# Nanobody design against a teleost CARD domain-containing protein

Target, a CARD domain-containing protein from Teleostei: MSDISESIKDAVISVLPSVPEETLTLLVETILHQGVESKDDLQYIREQEIAEVIRPIQCRKLLNAWK

Starting nanobody, numbered sequentially along the chain: QVQLVESGGGPVEAGGSLRLSCAASGRTFDIKVVAWFRQAPGKEREFLSVLLMKLGIPSIADSVKGRFTMSRDPAKITVYLQMNGLKPEDTAVYYCAALTVPPDGDFSDENNYDDWGQGTQVTVSS

Predicted structure:
Amino acid sequence: MSDISESIKDAVISVLPSVPEETLTLLVETILHQGVESKDDLQYIREQEIAEVIRPIQCRKLLNAWK
Amino acid sequence: QVQLVESGGGPVEAGGSLRLSCAASGRTFDIKVVAWFRQAPGKEREFLSVLLMKLGIPSIADSVKGRFTMSRDPAKITVYLQMNGLKPEDTAVYYCAALTVPPDGDFSDENNYDDWGQGTQVTVSS
């Protein structure tokens, strides 16, 4: 697991500690696919980019925390 | 109404490879997720892999990671399961399943999937 991949995983878990493992895996890969290169890049993720992986409320929790 | 048809199963010797196909028809433009499961005789259905259709991002279960990969044909609503290094314990009926929305729970939970194929038999001889 790359350093950025682990950082993204931690950033998700800190907001959604009960996220299912398979959902977490797909979410991290989806975020990496957007071109995230550091934790600071998470502030630029948009809801439509992760909507296929998580439900709207969970998505908004993540995005609000990453602003 | 989505119809899923698996193909590519059959007998194979241990150490061999197979590529399974899952062809979708009907109202296919709504399909967001396709997954592969398998069921060996006398066992519960086991999650193998899932693919997010929009971006082509797969996730593979730990039990088969490194041996199985999942992909799609972007020109068709067809997904593939490439199985390498097959072992007798891989003998099972392999099913594809589809979703049109993210599940309320885990992508690995068979109960979250709306549409299923009838399955294709894979038999790995020693």

Nothing here rests on measurement: every structure and every effect on binding is predicted.

## The CDR2 and CDR3 contacts

Problem: In the starting nanobody, Leu55 (CDR2) rests against target His33, and Pro102 (CDR3) against target Glu52 and Val53. Does L55E with P102M improve binding, or is it a liability?

Solution: The pair is predicted to be a large liability, so the starting design remains the template, the best design so far. No reliable binding pose emerges. Either lost contact could matter, and the two cannot be separated.

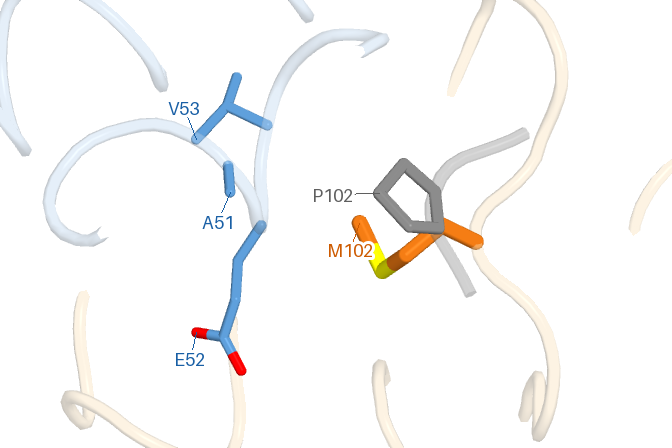
P102M near target Ala51, Glu52 and Val53, with the old side chain gray, the new one orange and target residues blue. Dashes in these pictures mark polar contacts in a single prediction; the text follows the consensus of the predictions, so the two can differ.

Problem: In CDR3, Asp104 grazes target Arg55, and Gly105 grazes target Pro20 and Thr23. Do D104E and G105H tend to improve or spoil binding?

Solution: They tend to spoil predicted binding and are dropped. Glu104 forms a salt bridge with target Arg55, while His105 meets target Pro20, Arg55 and Gln58 and hydrogen-bonds through its backbone to Thr23. However, binder Pro102 leaves target Glu52, and binder Asp62 nears the like-charged target Glu21. These costs may outweigh the gains.

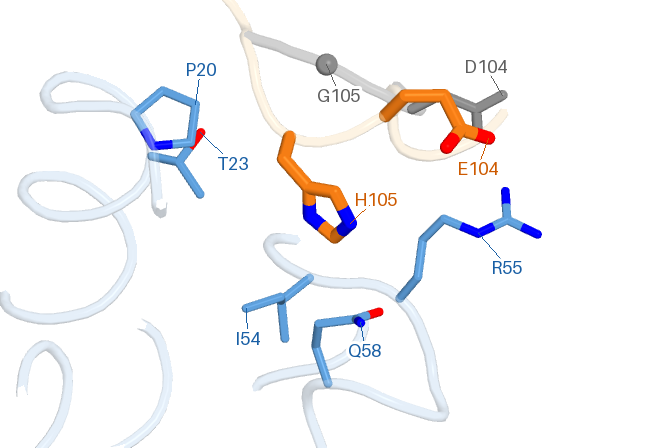
G105H and D104E with target Pro20, Thr23, Arg55 and Gln58.

Problem: Binder Leu52 (CDR2) lies against target Leu26, and Asp104 brushes target Arg55. How does the variant with L52I and D104N compare with the template in affinity?

Solution: Its predicted affinity falls far short, and it is discarded. The model finds no convincing pose. Isoleucine's branching near the backbone may fit poorly, or the lost negative charge may matter.

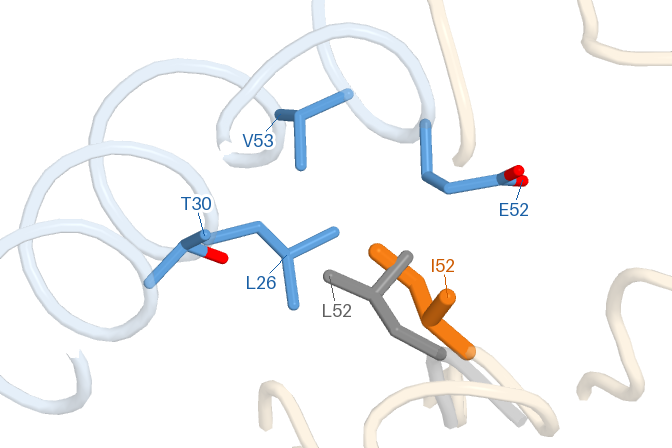
L52I near target Leu26, Thr30, Glu52 and Val53.

Problem: Binder Ser59 (CDR2) hydrogen-bonds to target Glu22 and touches Leu26. Which binds more tightly, the S59G variant or the template?

Solution: The template does, by prediction, and it stays. Glycine loses the hydrogen bond and hardly reaches Leu26, while binder Leu55 shifts from target His33 to Thr30 and Glu52. The serine hydroxyl probably helps position CDR2.

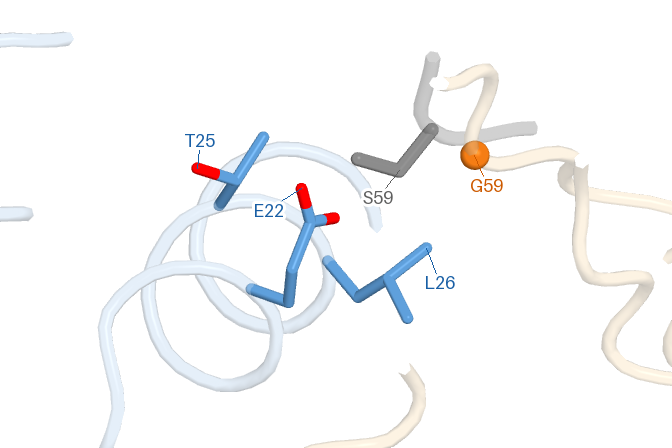
S59G with target Glu22, Thr25 and Leu26.

## Around target Glu52 and Arg55

Problem: Binder Lys54 (CDR2) leans on target Glu52, while Asn112 (CDR3) has no lasting target contact. Can a variant with K54R and N112E out-bind the template?

Solution: Yes, it is predicted to, and it becomes the template. Arg54 keeps the contact and adds a salt bridge to target Glu52, and binder Asp106 gains packing on target Glu22 and hydrogen bonds to Thr23. Glu112 makes no stable contact. Arginine's broad charged group plausibly suits the glutamate, though neither replacement is tested alone.

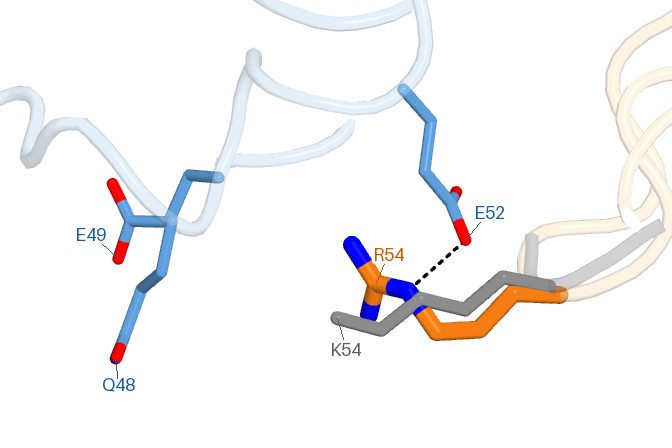
K54R with target Gln48, Glu49 and Glu52.

Problem: Binder Pro58 (CDR2) only skims target Leu26, as Asp104 does target Arg55. What happens to binding with P58T and D104E?

Solution: Predicted binding goes up, and both replacements join the template. Thr58 still only skims Leu26, but the longer Glu104 now packs against Arg55. Its reach may help, although Thr58 could contribute too. Since D104E also appears in the earlier losing pair, G105H looks the likelier liability there.

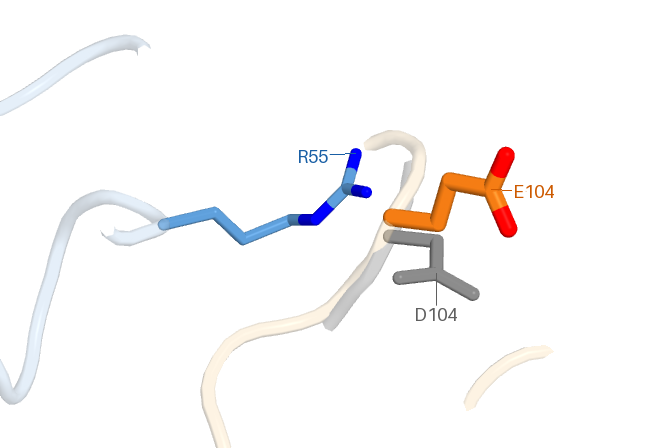
D104E beside target Arg55.

## CDR3 and the helical surface

Problem: Binder Ile57 (CDR2) covers target Glu29, Thr30 and His33. Binder Asp106 (CDR3) touches target Pro20 and Glu22 and hydrogen-bonds to the Glu22 backbone and to Thr23. Is I57S with D106V an improvement or a liability?

Solution: It is a large predicted liability and is rejected. Ser57 offers only a hydrogen bond to Thr30, and Val106 keeps the packing without the hydrogen bonds. Binder Arg54 also loses its salt bridge. Each site probably needs its original chemistry, nonpolar at 57 and polar at 106, but their shares of the loss are unknown.

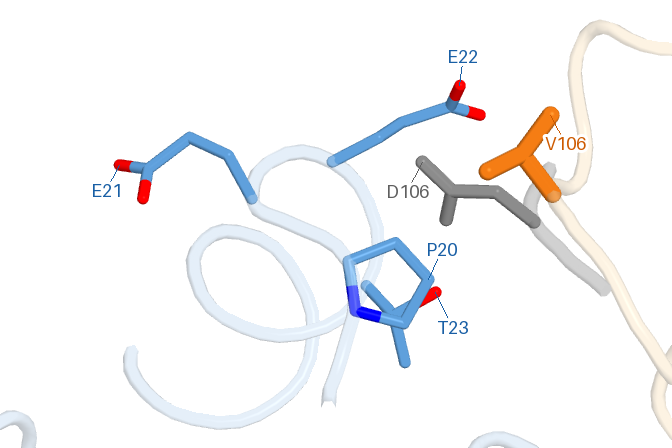
D106V with target Pro20, Glu21, Glu22 and Thr23.

Problem: Binder Val101 (CDR3) makes no consistent contact with the target. Does V101E tend to improve or spoil binding?

Solution: It seems to do neither in the prediction, so valine stays. Glu101 finds no steady partner either, which may explain why the added charge matters so little.

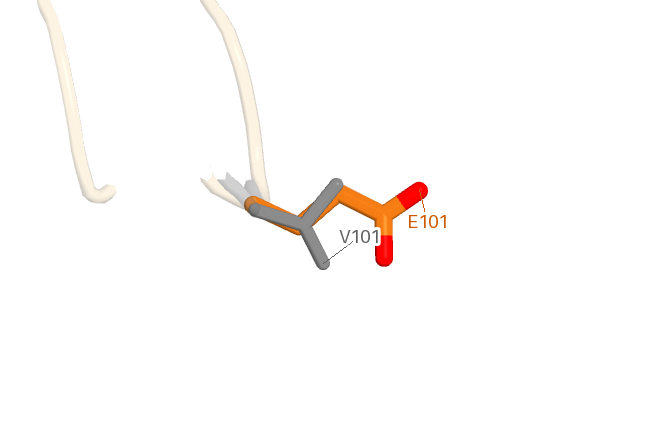
V101E, with no target residue close enough to draw.

Problem: In CDR3, Phe107 nestles among target Glu22, Thr23, Leu26 and Val53, while Asn111 has no steady partner on the target. How does the variant with F107H and N111D compare with the template?

Solution: It falls far short in predicted affinity and is set aside. His107 keeps the same neighbors and adds hydrogen bonds to Thr23, Asp111 stays out of contact, and binder Glu104 loses its packing on target Arg55. A polar ring may be costly to bury beside leucine and valine, though N111D could share the blame.

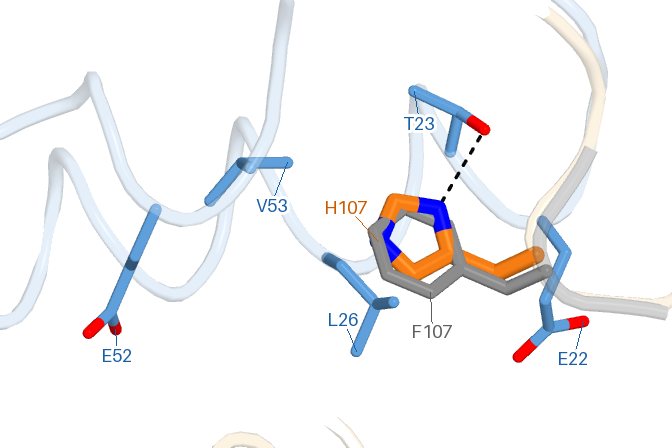
F107H among target Glu22, Thr23, Leu26 and Val53.

Problem: Binder Pro102 sits against target Glu52, Val53 and Ile54, and Pro103 lightly touches target Arg55. Which binds more tightly, the template or a variant with P102I and P103V?

Solution: The template is predicted to bind far more tightly and is retained. The new side chains keep the same contacts, but binder Glu104 slips off target Arg55 and binder Asp106 off target Glu22. Proline restricts the backbone, so this pair may hold CDR3 in shape for its neighbors.

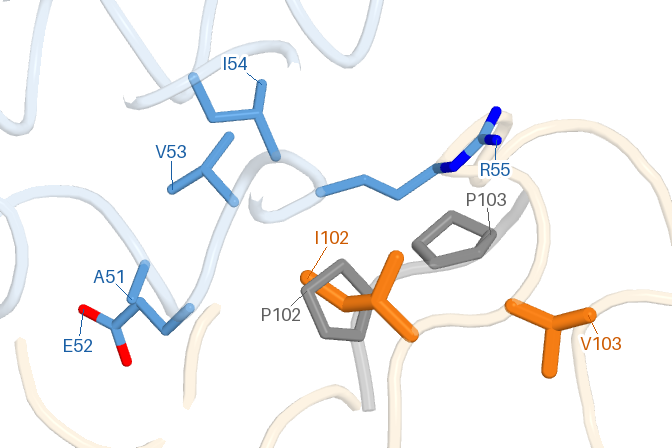
P102I and P103V along target Ala51 to Arg55.

## CDR1 and the contacts around target Leu26

Problem: Binder Val33 (CDR1) has no persistent target contact. Can the V33S variant out-bind the template?

Solution: Yes, according to the prediction, and it becomes the template. Ser33 makes no steady contact either, although binder Pro102 now also reaches target Arg55. Direct contacts do not explain the gain; a smaller residue may let the nearby loops settle.

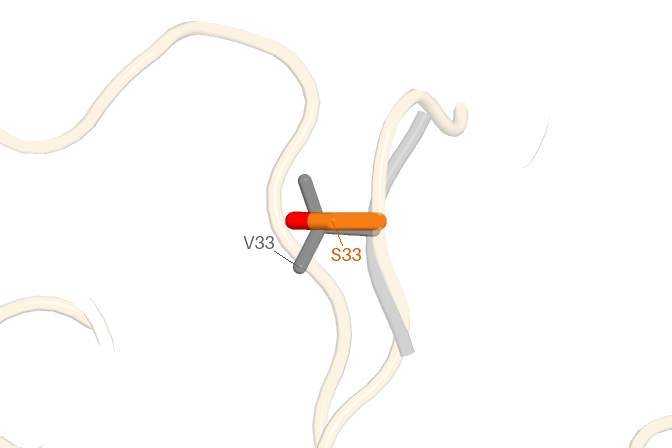
V33S, with no target residue near enough to show.

Problem: Binder Leu55 rests on target His33, and Phe107 on target Thr23, Leu26 and Val53. What happens to binding with L55S and F107L?

Solution: Predicted binding drops sharply, and neither replacement is kept. Ser55 trades His33 for hydrogen bonds to target Glu52, and Leu107 retains only Leu26. Binder Arg54 loses its salt bridge, and framework Phe47 leaves target Glu22. Reduced nonpolar coverage at either site is a plausible cause.

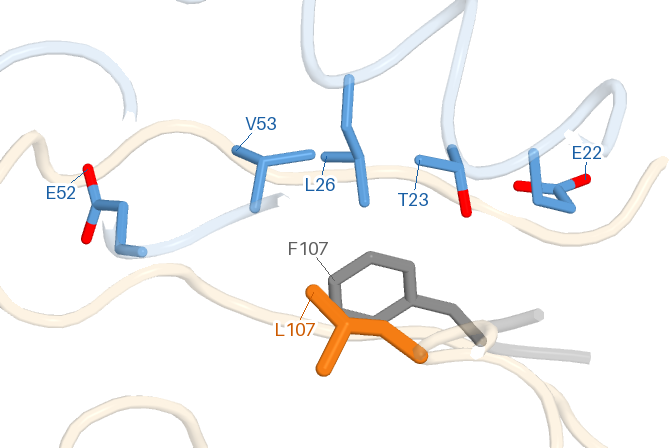
F107L among target Glu22, Thr23, Leu26 and Val53.

Problem: Binder Ser59 still hydrogen-bonds to target Glu22 beside Leu26. Does S59Y improve binding, or is it a liability?

Solution: It is a predicted liability, so serine remains. Tyr59 spreads over target Glu22, Thr25 and Leu26 but loses the hydrogen bond. Binder Phe47 and Val50 lose their contacts, and binder Asp106 sits unfavorably near the like-charged Glu22. With glycine also faring worse, this site appears to favor a small hydrogen-bond donor.

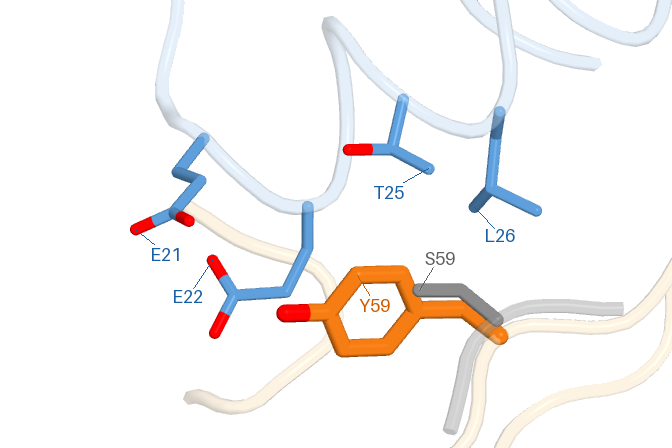
S59Y with target Glu21, Glu22, Thr25 and Leu26.

## Along target Val53 and its neighbors

Problem: Binder Pro102 now lies along target Glu52, Val53, Ile54 and Arg55. Does P102N tend to improve or spoil binding?

Solution: It tends to spoil modelled binding and is not adopted. Asn102 hydrogen-bonds to the backbone of target Ala51, Val53 and Ile54 but packs only against the latter two. Binder Leu52 leaves target Glu52, and binder Arg54 loses a hydrogen bond to the backbone of target Glu49. The new bonds apparently cannot replace proline's shape and rigidity.

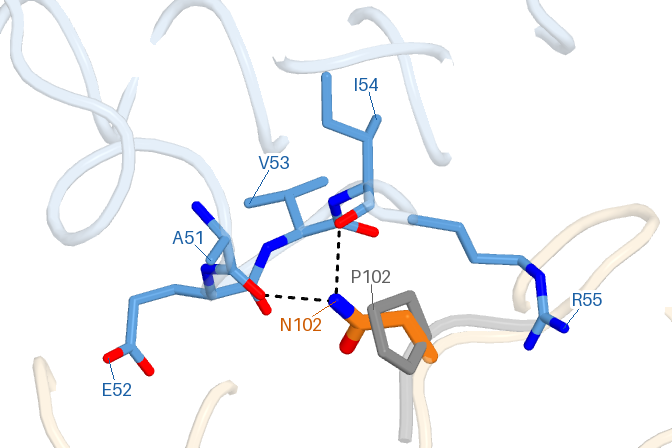
P102N along target Ala51 to Arg55.

Problem: Binder Ile57 spans target Glu29, Thr30 and His33, and Pro102 spans target Glu52 to Arg55. How does the variant with I57Y and P102L compare with the template?

Solution: Its computed affinity is far lower, and the template stands. Tyr57 loses Glu29, Leu102 loses Glu52, and binder Val50 comes off target Leu26. Larger side chains may disturb a close fit, though neither replacement is isolated.

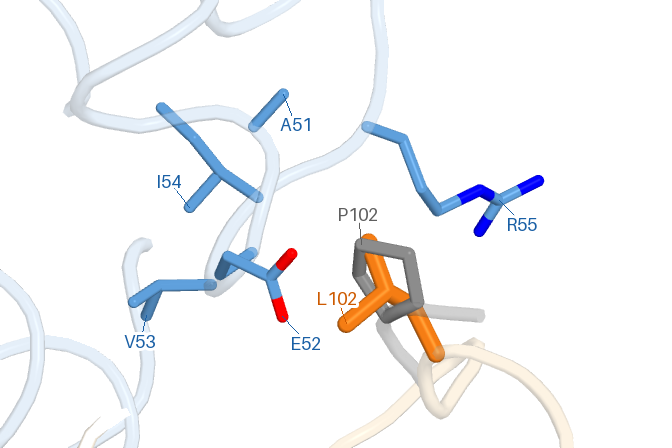
P102L along target Ala51 to Arg55.

Problem: Binder Leu52 contacts target Leu26 and Glu52. Which binds more tightly, the L52R variant or the template?

Solution: The template, by a wide predicted margin. The variant yields no dependable pose. Despite the nearby glutamate, a long, charged arginine probably fits badly against Leu26. The earlier loss in the round with L52I is consistent with a site sensitive to shape.

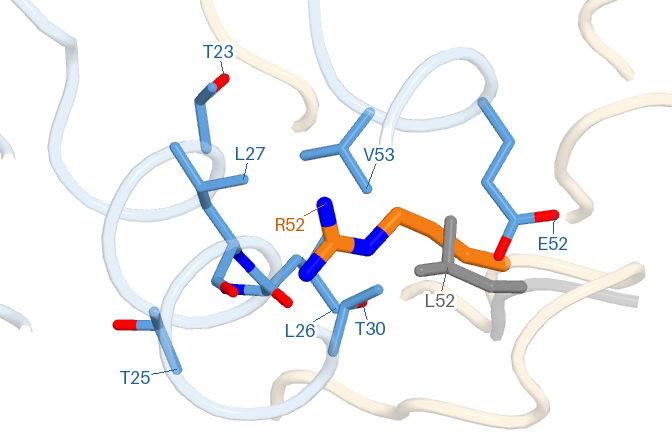
L52R, laid onto the earlier design's pose, near target Leu26, Thr30, Glu52 and Val53.

## What this target wants from a binder

The best design carries V33S, K54R, P58T, D104E and N112E. It is predicted to bind far better than the starting nanobody, with a confidently modelled interface.

Its sequence: QVQLVESGGGPVEAGGSLRLSCAASGRTFDIKSVAWFRQAPGKEREFLSVLLMRLGITSIADSVKGRFTMSRDPAKITVYLQMNGLKPEDTAVYYCAALTVPPEGDFSDENEYDDWGQGTQVTVSS

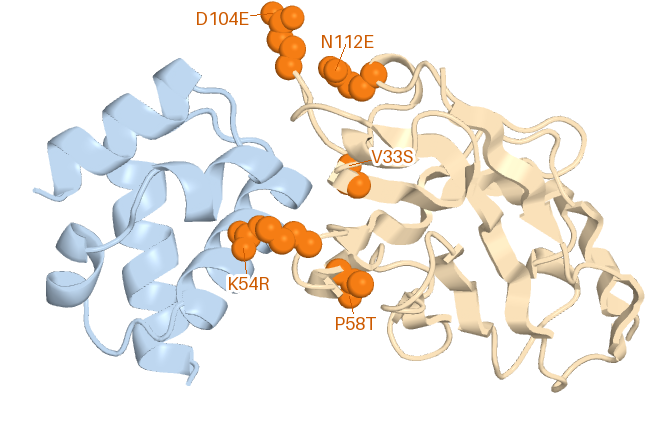
The whole final complex, with the target pale blue, the binder pale orange and side chains that differ from the start as orange spheres.

The predictions favor nonpolar coverage of the target's helices: binder Val50, Leu52 and Phe107 around target Leu26, with Phe107 also reaching Val53, and binder Leu55 and Ile57 toward target His33. They favor proline at binder position 102, along target Glu52 to Arg55, and possibly at 103.

Around this core, they favor well-placed polar groups. Binder Arg54 and Glu104 form salt bridges with target Glu52 and Arg55, respectively. Binder Ser59 hydrogen-bonds to target Glu22, and binder Asp106 to target Thr23 and the backbone just before it. Away from the contacts, serine is preferred to valine at binder position 33, while position 101 tolerates glutamate.

The predictions argue against arginine at binder position 52, removing or greatly enlarging the side chain at 59, and trading close packing for extra hydrogen bonds. The case for keeping Leu55, Ile57, Pro103, Asp106 and Phe107 is less certain, because each is replaced only alongside another residue.